The target was a bacterial ChrR-like cupin domain-containing protein. Its binding site was made up of β-strands and neighbouring loops, with a mix of hydrophobic, polar and charged side chains.

Target sequence: MTATYRYLPDLHQEAAVQPDGILSRVLHNEGGVRTVIFAFDAGQELTEHTASRPATLQVLSGAGTLRLGPDTLEARPGTWAYMPAGLVHAIRAESPLTLLLTLLPKETPA

The starting design was a 65-residue minibinder: MELLEWLSFREPGGKRKVIETYRDNGKYIIFVYEAKAPSLPPDIEEIDEETAEKLRRKSEKELRR

All structures, and the effect of every change, were inferred by computation and not measured. Below, target residues are marked as such, and all others belong to the binder.

At the start, the binder's first strand paired with the target as in a β-sheet, with backbone hydrogen bonds from L4, W6, S8 and R10 to target V26, S24, I22 and D20, respectively. A loop placed L40 against target L46 and H49, and P41 against target F38. The second strand and the helix added further contacts.

The first step combined L3W, L7V and S8W in the first strand with P41L in the loop, and scored far below the starting design. Previously, L7 had rested on target Q18 and L23, while L3 only grazed the surface. The variant could not be placed reliably on the target, so contacts did not reveal which change was responsible.

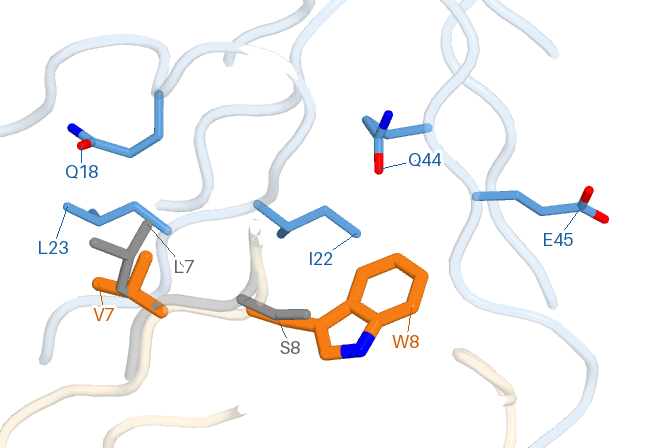
S8W and L7V near target Q18, I22 and L23, with old side chains in gray, new ones in orange and target residues in blue. The close-ups each come from a single predicted structure, whose polar contacts are dashed; the discussion ignores those that don't recur across predictions.

With S8K and R16V, predicted affinity was about the same. K8 kept the hydrogen bond to target I22, as expected of a bond made through the backbone. On the second strand, valine gave up the hydrogen bond from R16 to target Q44, which suggested that this bond was dispensable here. The starting design was retained.

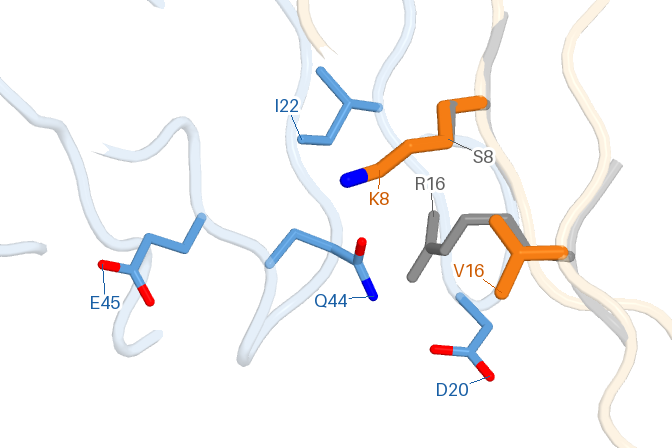
S8K and R16V beside target D20, I22 and Q44.

The changes L3E, W6V, F9M and S59Q were predicted to impair binding. V6 still paired with target S24 but lacked tryptophan's packing on target I22, and E2 lost a hydrogen bond to target N29. New contacts, including E3 against target V26 and the helix residue Q59 with target G86, L87 and V88, evidently did not compensate.

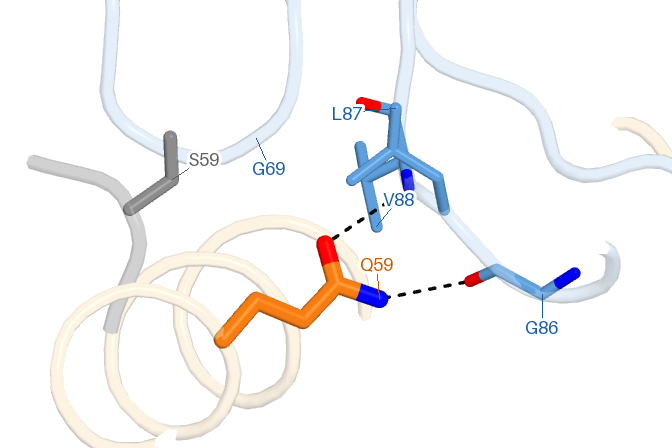
S59Q near target G86, L87 and V88, with the old binder laid onto the new pose.

Step 4 changed the loop with L40Y and P41K, and predicted affinity was higher. The binder shifted, and Y40 lay against target F38 and L46, where leucine had met target L46 and H49. K41 made no lasting contact. The aromatic ring may have taken over proline's role at target F38, although the two changes were not tested separately. This became the best design so far.

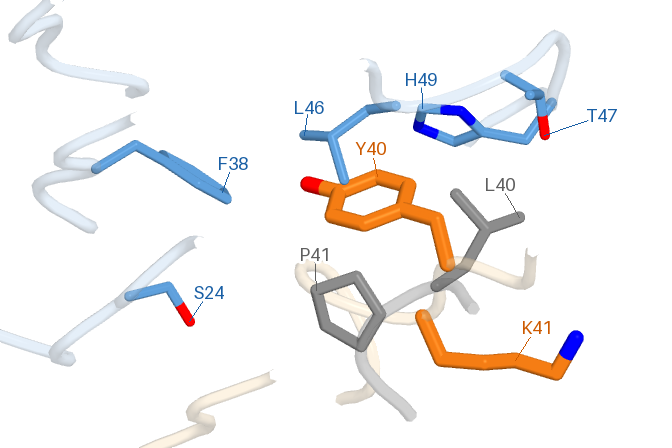
L40Y and P41K among target F38, L46 and H49.

Introducing E5Q and W6E into the first strand left predicted binding essentially unchanged. Q5 lost glutamate's salt bridge to target R25 but lay along that residue and target L23. E6 kept the backbone bond to target S24 without tryptophan's packing on target I22 and L46. Neither lost interaction appeared essential, and the design from step 4 stayed in place.

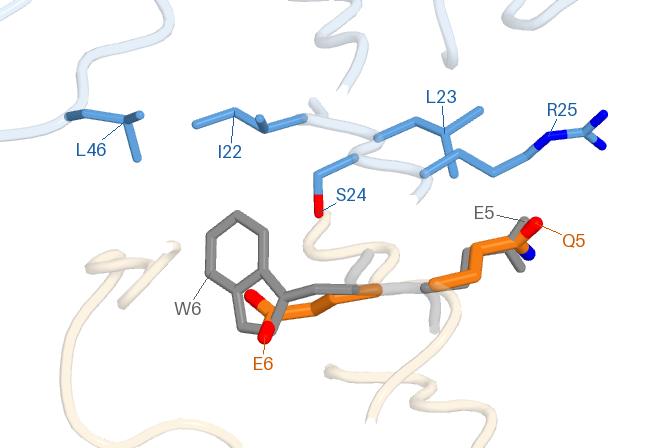
W6E and E5Q alongside target I22, L23, S24, R25 and L46.

A variant carrying L7N and Y40T scored below the best design so far. N7 reached target L23 but no longer target Q18. The short, polar T40 lost target F38 and only brushed target L46, while the backbone of I44 lost a hydrogen bond to target R34. Reduced packing at either changed position could have accounted for the decline.

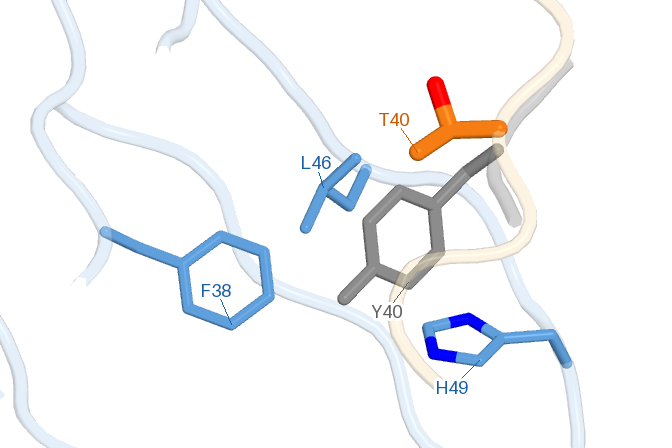
Y40T facing target F38, L46 and H49.

Step 7 brought together E5Q, W6E, F9I and E45D, and was predicted to improve binding. In the loop, E45 had formed a salt bridge with target R53. The shorter aspartate kept it and added a salt bridge to target R34 and a hydrogen bond to target N29. I9 settled against target D20, which phenylalanine had hardly reached, as R10 lost its packing there. Because E5Q and W6E had been neutral as a pair, the gain probably involved F9I or E45D, with the aspartate's fit to this basic patch the more evident explanation. All four changes were carried forward.

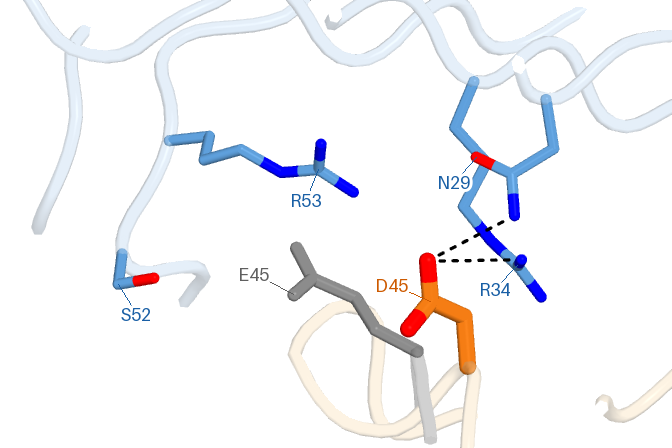
E45D with target N29, R34, S52 and R53.

After E6W, Y40L, D45E and S59A, predicted affinity was lower. W6 regained its packing on target I22 and L46, but L40 did not reach target F38, and E45 held none of the aspartate's contacts. D43 also lost its hydrogen bonds to target S52. Position 59 had no stable contact before or after, so the loosened loop was the likeliest cause.

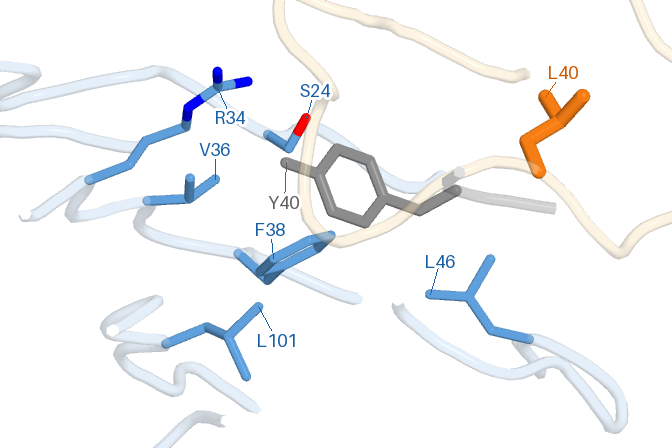
Y40L near target V36, F38, L46 and L101.

The pair S8A and D45E was predicted to impair binding severely, and no dependable model of the complex emerged. Lengthening D45 may have disturbed its contacts with target N29, R34 and R53. Alanine could in principle keep the backbone bond to target I22, and lysine had been tolerated there, but a contribution from S8A could not be excluded.

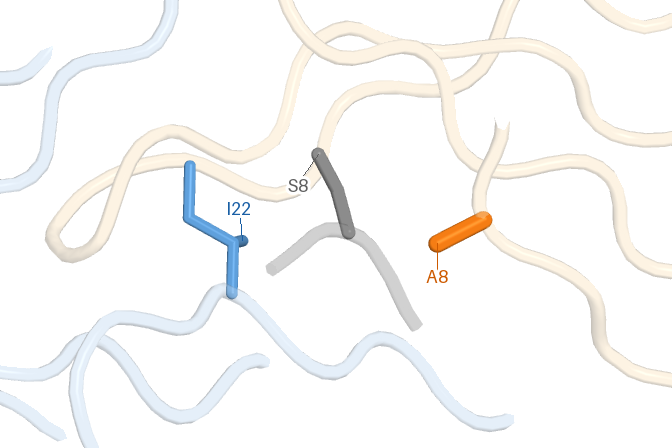
S8A beside target I22, with the variant laid onto the earlier design's pose.

Step 10 made the changes L7V, R10F, Y40F and D43E, and scored far below the best design so far. R10 had formed a salt bridge with target D20, which phenylalanine cannot do, and D43 had hydrogen-bonded to target S52, where a longer side chain might fit poorly. These explanations remained tentative because the variant's position on the target was uncertain.

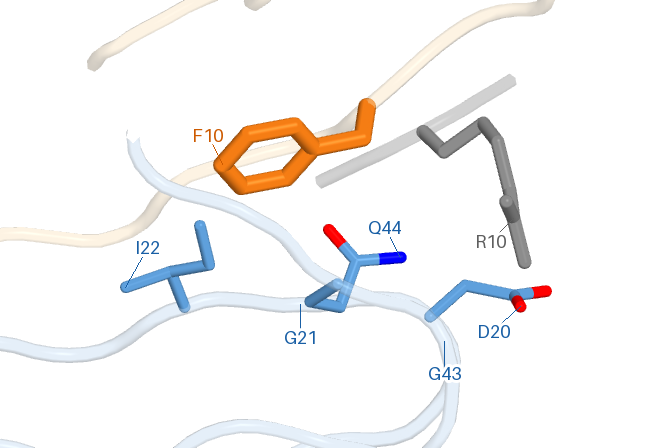
R10F near target D20, G21 and Q44, with the variant superimposed on the earlier pose.

Predicted affinity was much lower with E2S and R10T, both in the first strand. Again the binder could not be placed with confidence. Since E2 had made only glancing contact with target N29, the more plausible cause was removal of the positive charge opposite target D20.

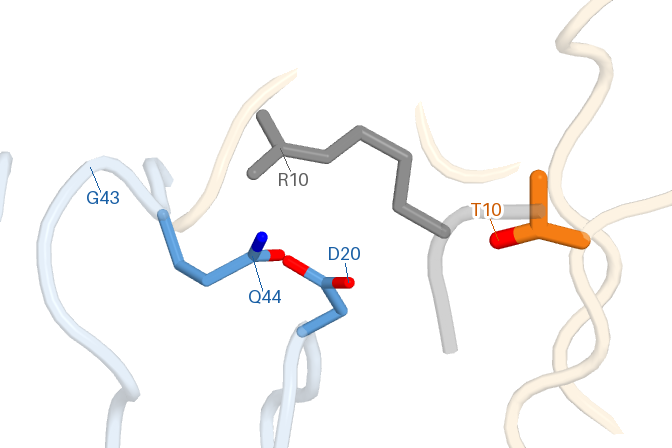
R10T near target D20, G43 and Q44, with the variant overlaid on the earlier pose.

Step 12 introduced R16F and D24E in the second strand and S59T in the helix, and scored above the best design so far. F16 only skimmed target Q44, to which arginine had hydrogen-bonded, and neither E24 nor T59 engaged the target steadily. The new contacts appeared elsewhere: Y40 now packed against target H49 and H89 and hydrogen-bonded to the latter. Better seating of the tyrosine may have produced the gain, though the contacts did not show how the changes brought it about. All three were kept.

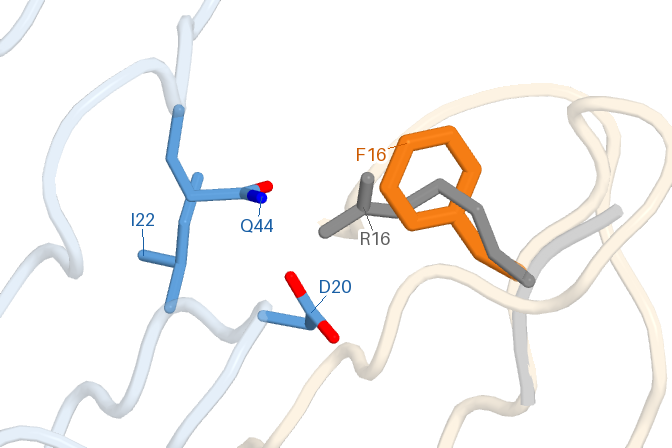
R16F next to target D20, I22 and Q44.

Together, Q5L, E6H and P38E were predicted to impair binding greatly. Position 5 moved from target R25 to target L23, while H6 preserved the strand pairing. In the loop, E38 exchanged proline's contact with target I22 for contacts with target L46 and T47. Y40 lost target H89 and P42 lost target A51, so the rigid proline may have helped to hold the loop in shape.

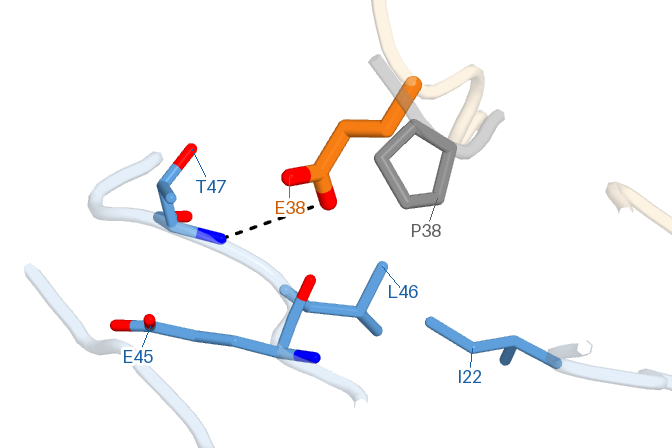
P38E among target I22, L46 and T47.

The serine changes E6S and F16S gave a much lower predicted affinity. Little altered locally, as S6 kept the backbone bond to target S24 and position 16 lost only a marginal contact. However, Y40 left target H49 and H89 and met target S24, while P42 moved against target H49 and L101. This pointed to an indirect effect on the loop.

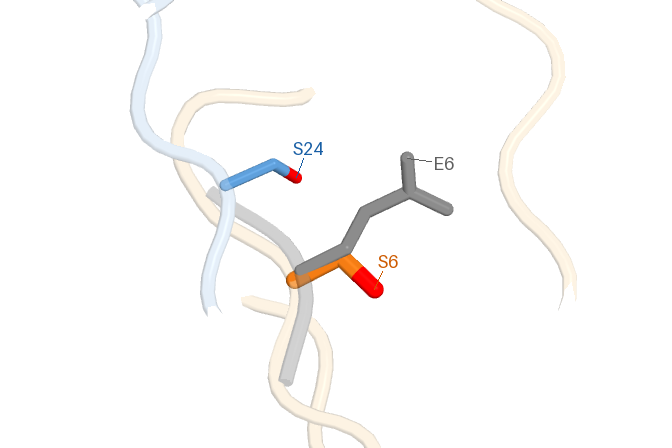
E6S opposite target S24.

Step 15 placed Q5T, L7V and S8F in the first strand, and the variant scored below the best design so far. The shorter, β-branched side chains covered less surface: T5 scarcely reached target R25, and V7 kept target L23 but lost target Q18. F8 added nothing to the existing backbone bond. Y40 again parted from both target histidines, which may have added to the cost.

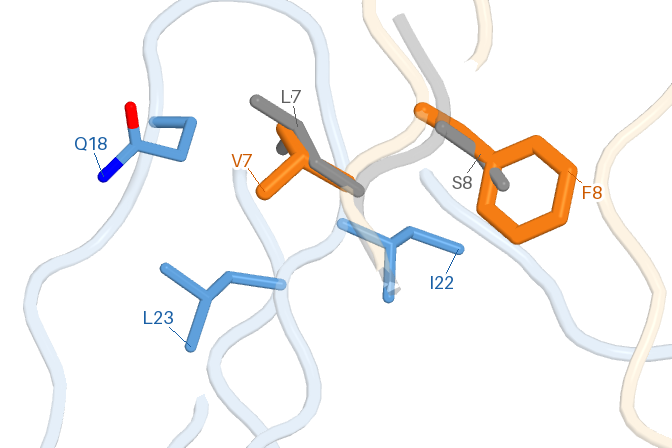
L7V and S8F beside target Q18, I22 and L23.

With Q5E and E6F, predicted affinity was far lower. E5 restored the salt bridge to target R25, F6 kept the strand pairing, and E2 and the L3 backbone gained hydrogen bonds to target N29 and R34, respectively. Yet Y40 lost target H49 and H89, suggesting that additional strand contacts were a poor exchange for the tyrosine's placement.

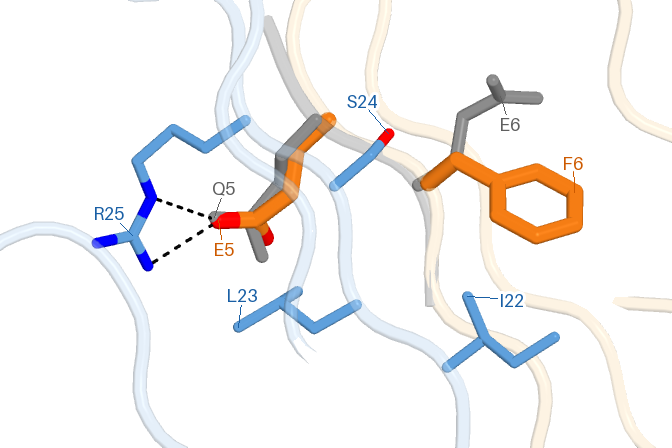
Q5E and E6F along target I22, L23, S24 and R25.

The combination of Q5E, E6Y, I44F and D45E scored far below the best design so far. E5 and E45 formed salt bridges with target R25 and R34, respectively, but E45 lacked aspartate's hydrogen bond to target N29. Position 44 lost its backbone bond to target R34, and Y40 left the target histidines. Charge pairing apparently could not offset the rearranged loop.

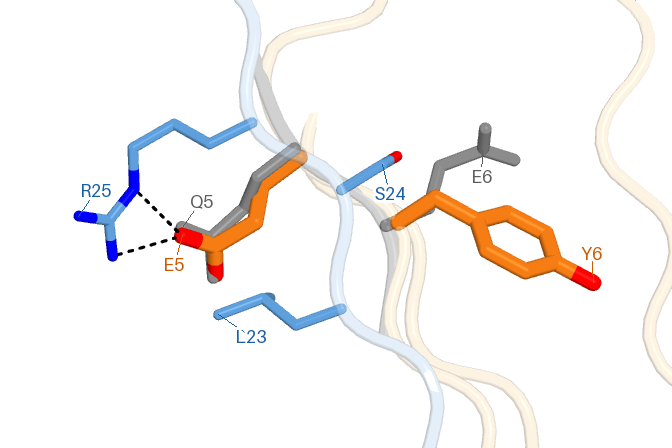
Q5E and E6Y facing target L23, S24 and R25.

Step 18 comprised E6W, L7A, D43M and D45S, and was predicted to impair binding markedly. M43 lay against target L103 in place of aspartate's hydrogen bonds to target S52, and S45 no longer bonded to target N29. A7 fell short of target Q18, and Y40 lost target H49 and H89. The renewed packing of W6 on target I22 and L46 did not seem to make up for these losses.

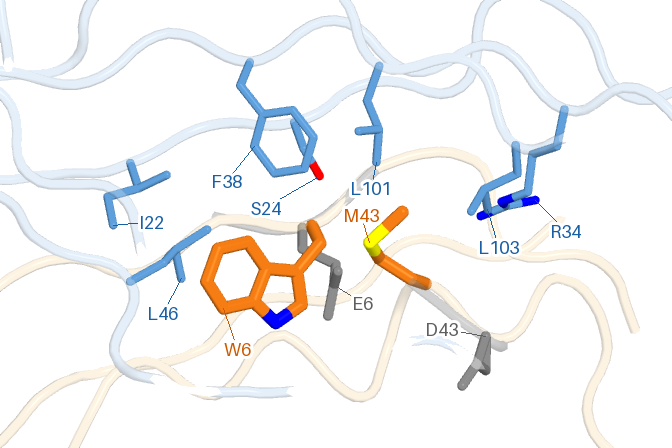
D43M and E6W near target I22, L46 and L103, with the old binder laid onto the new pose.

For L3W, L4E and Y40V, predicted affinity was much lower. W3 spread across target S24, V26, R34 and V36, and E4 kept the backbone bond to target V26. V40 still met target L46 and H49 but lost target F38 and H89. This was consistent with a need for tyrosine's ring and hydroxyl, although the strand changes may also have contributed.

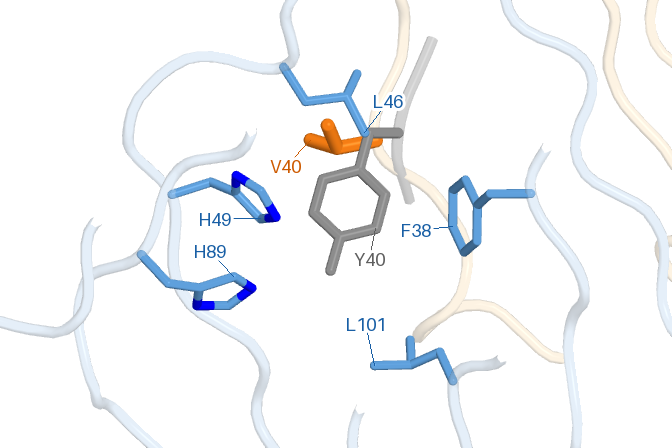
Y40V among target F38, L46, H49 and H89.

The best design overall came from step 12 and scored far above the start, with a confidently predicted interface. It carried E5Q, W6E, F9I, R16F, D24E, L40Y, P41K, E45D and S59T.

Final sequence: MELLQELSIREPGGKFKVIETYRENGKYIIFVYEAKAPSYKPDIDEIDEETAEKLRRKTEKELRR

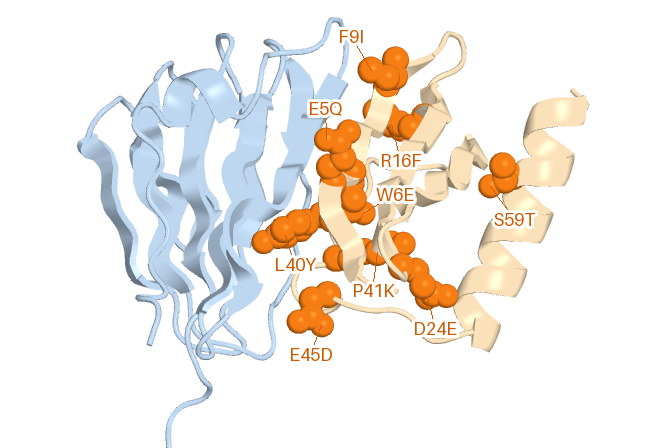
The final complex, with the target in pale blue, the binder in pale orange and side chains that differ from the start as orange spheres.

The predictions favored a binder that held this target with both a paired strand and a closely fitted loop. Positions 4, 6, 8 and 10 supplied backbone bonds to target V26, S24, I22 and D20. Leucine at 7 was long enough to span target Q18 and L23, and arginine at 10 complemented the acidic target D20. Glutamine at 5 and glutamate at 6 were neutral when first tried, but every later variant that replaced either scored lower.

In the loop, the predictions favored tyrosine at 40, with its ring among target F38, L46, H49 and H89 and a hydrogen bond to the last of these. Prolines at 38 and 42 rested on target I22 and A51, and the backbone of I44 bonded to target R34. Short acidic side chains suited position 43, at target S52, and position 45, at target N29 and R34.

The predictions disfavored variants with smaller residues at 7 or 40, or with R10, P38 or either loop aspartate replaced, although changes always came in groups and individual effects remained inferences. Extra hydrophobic packing or salt bridges along the strand did not rescue predicted affinity when Y40 lost its contact with target H89.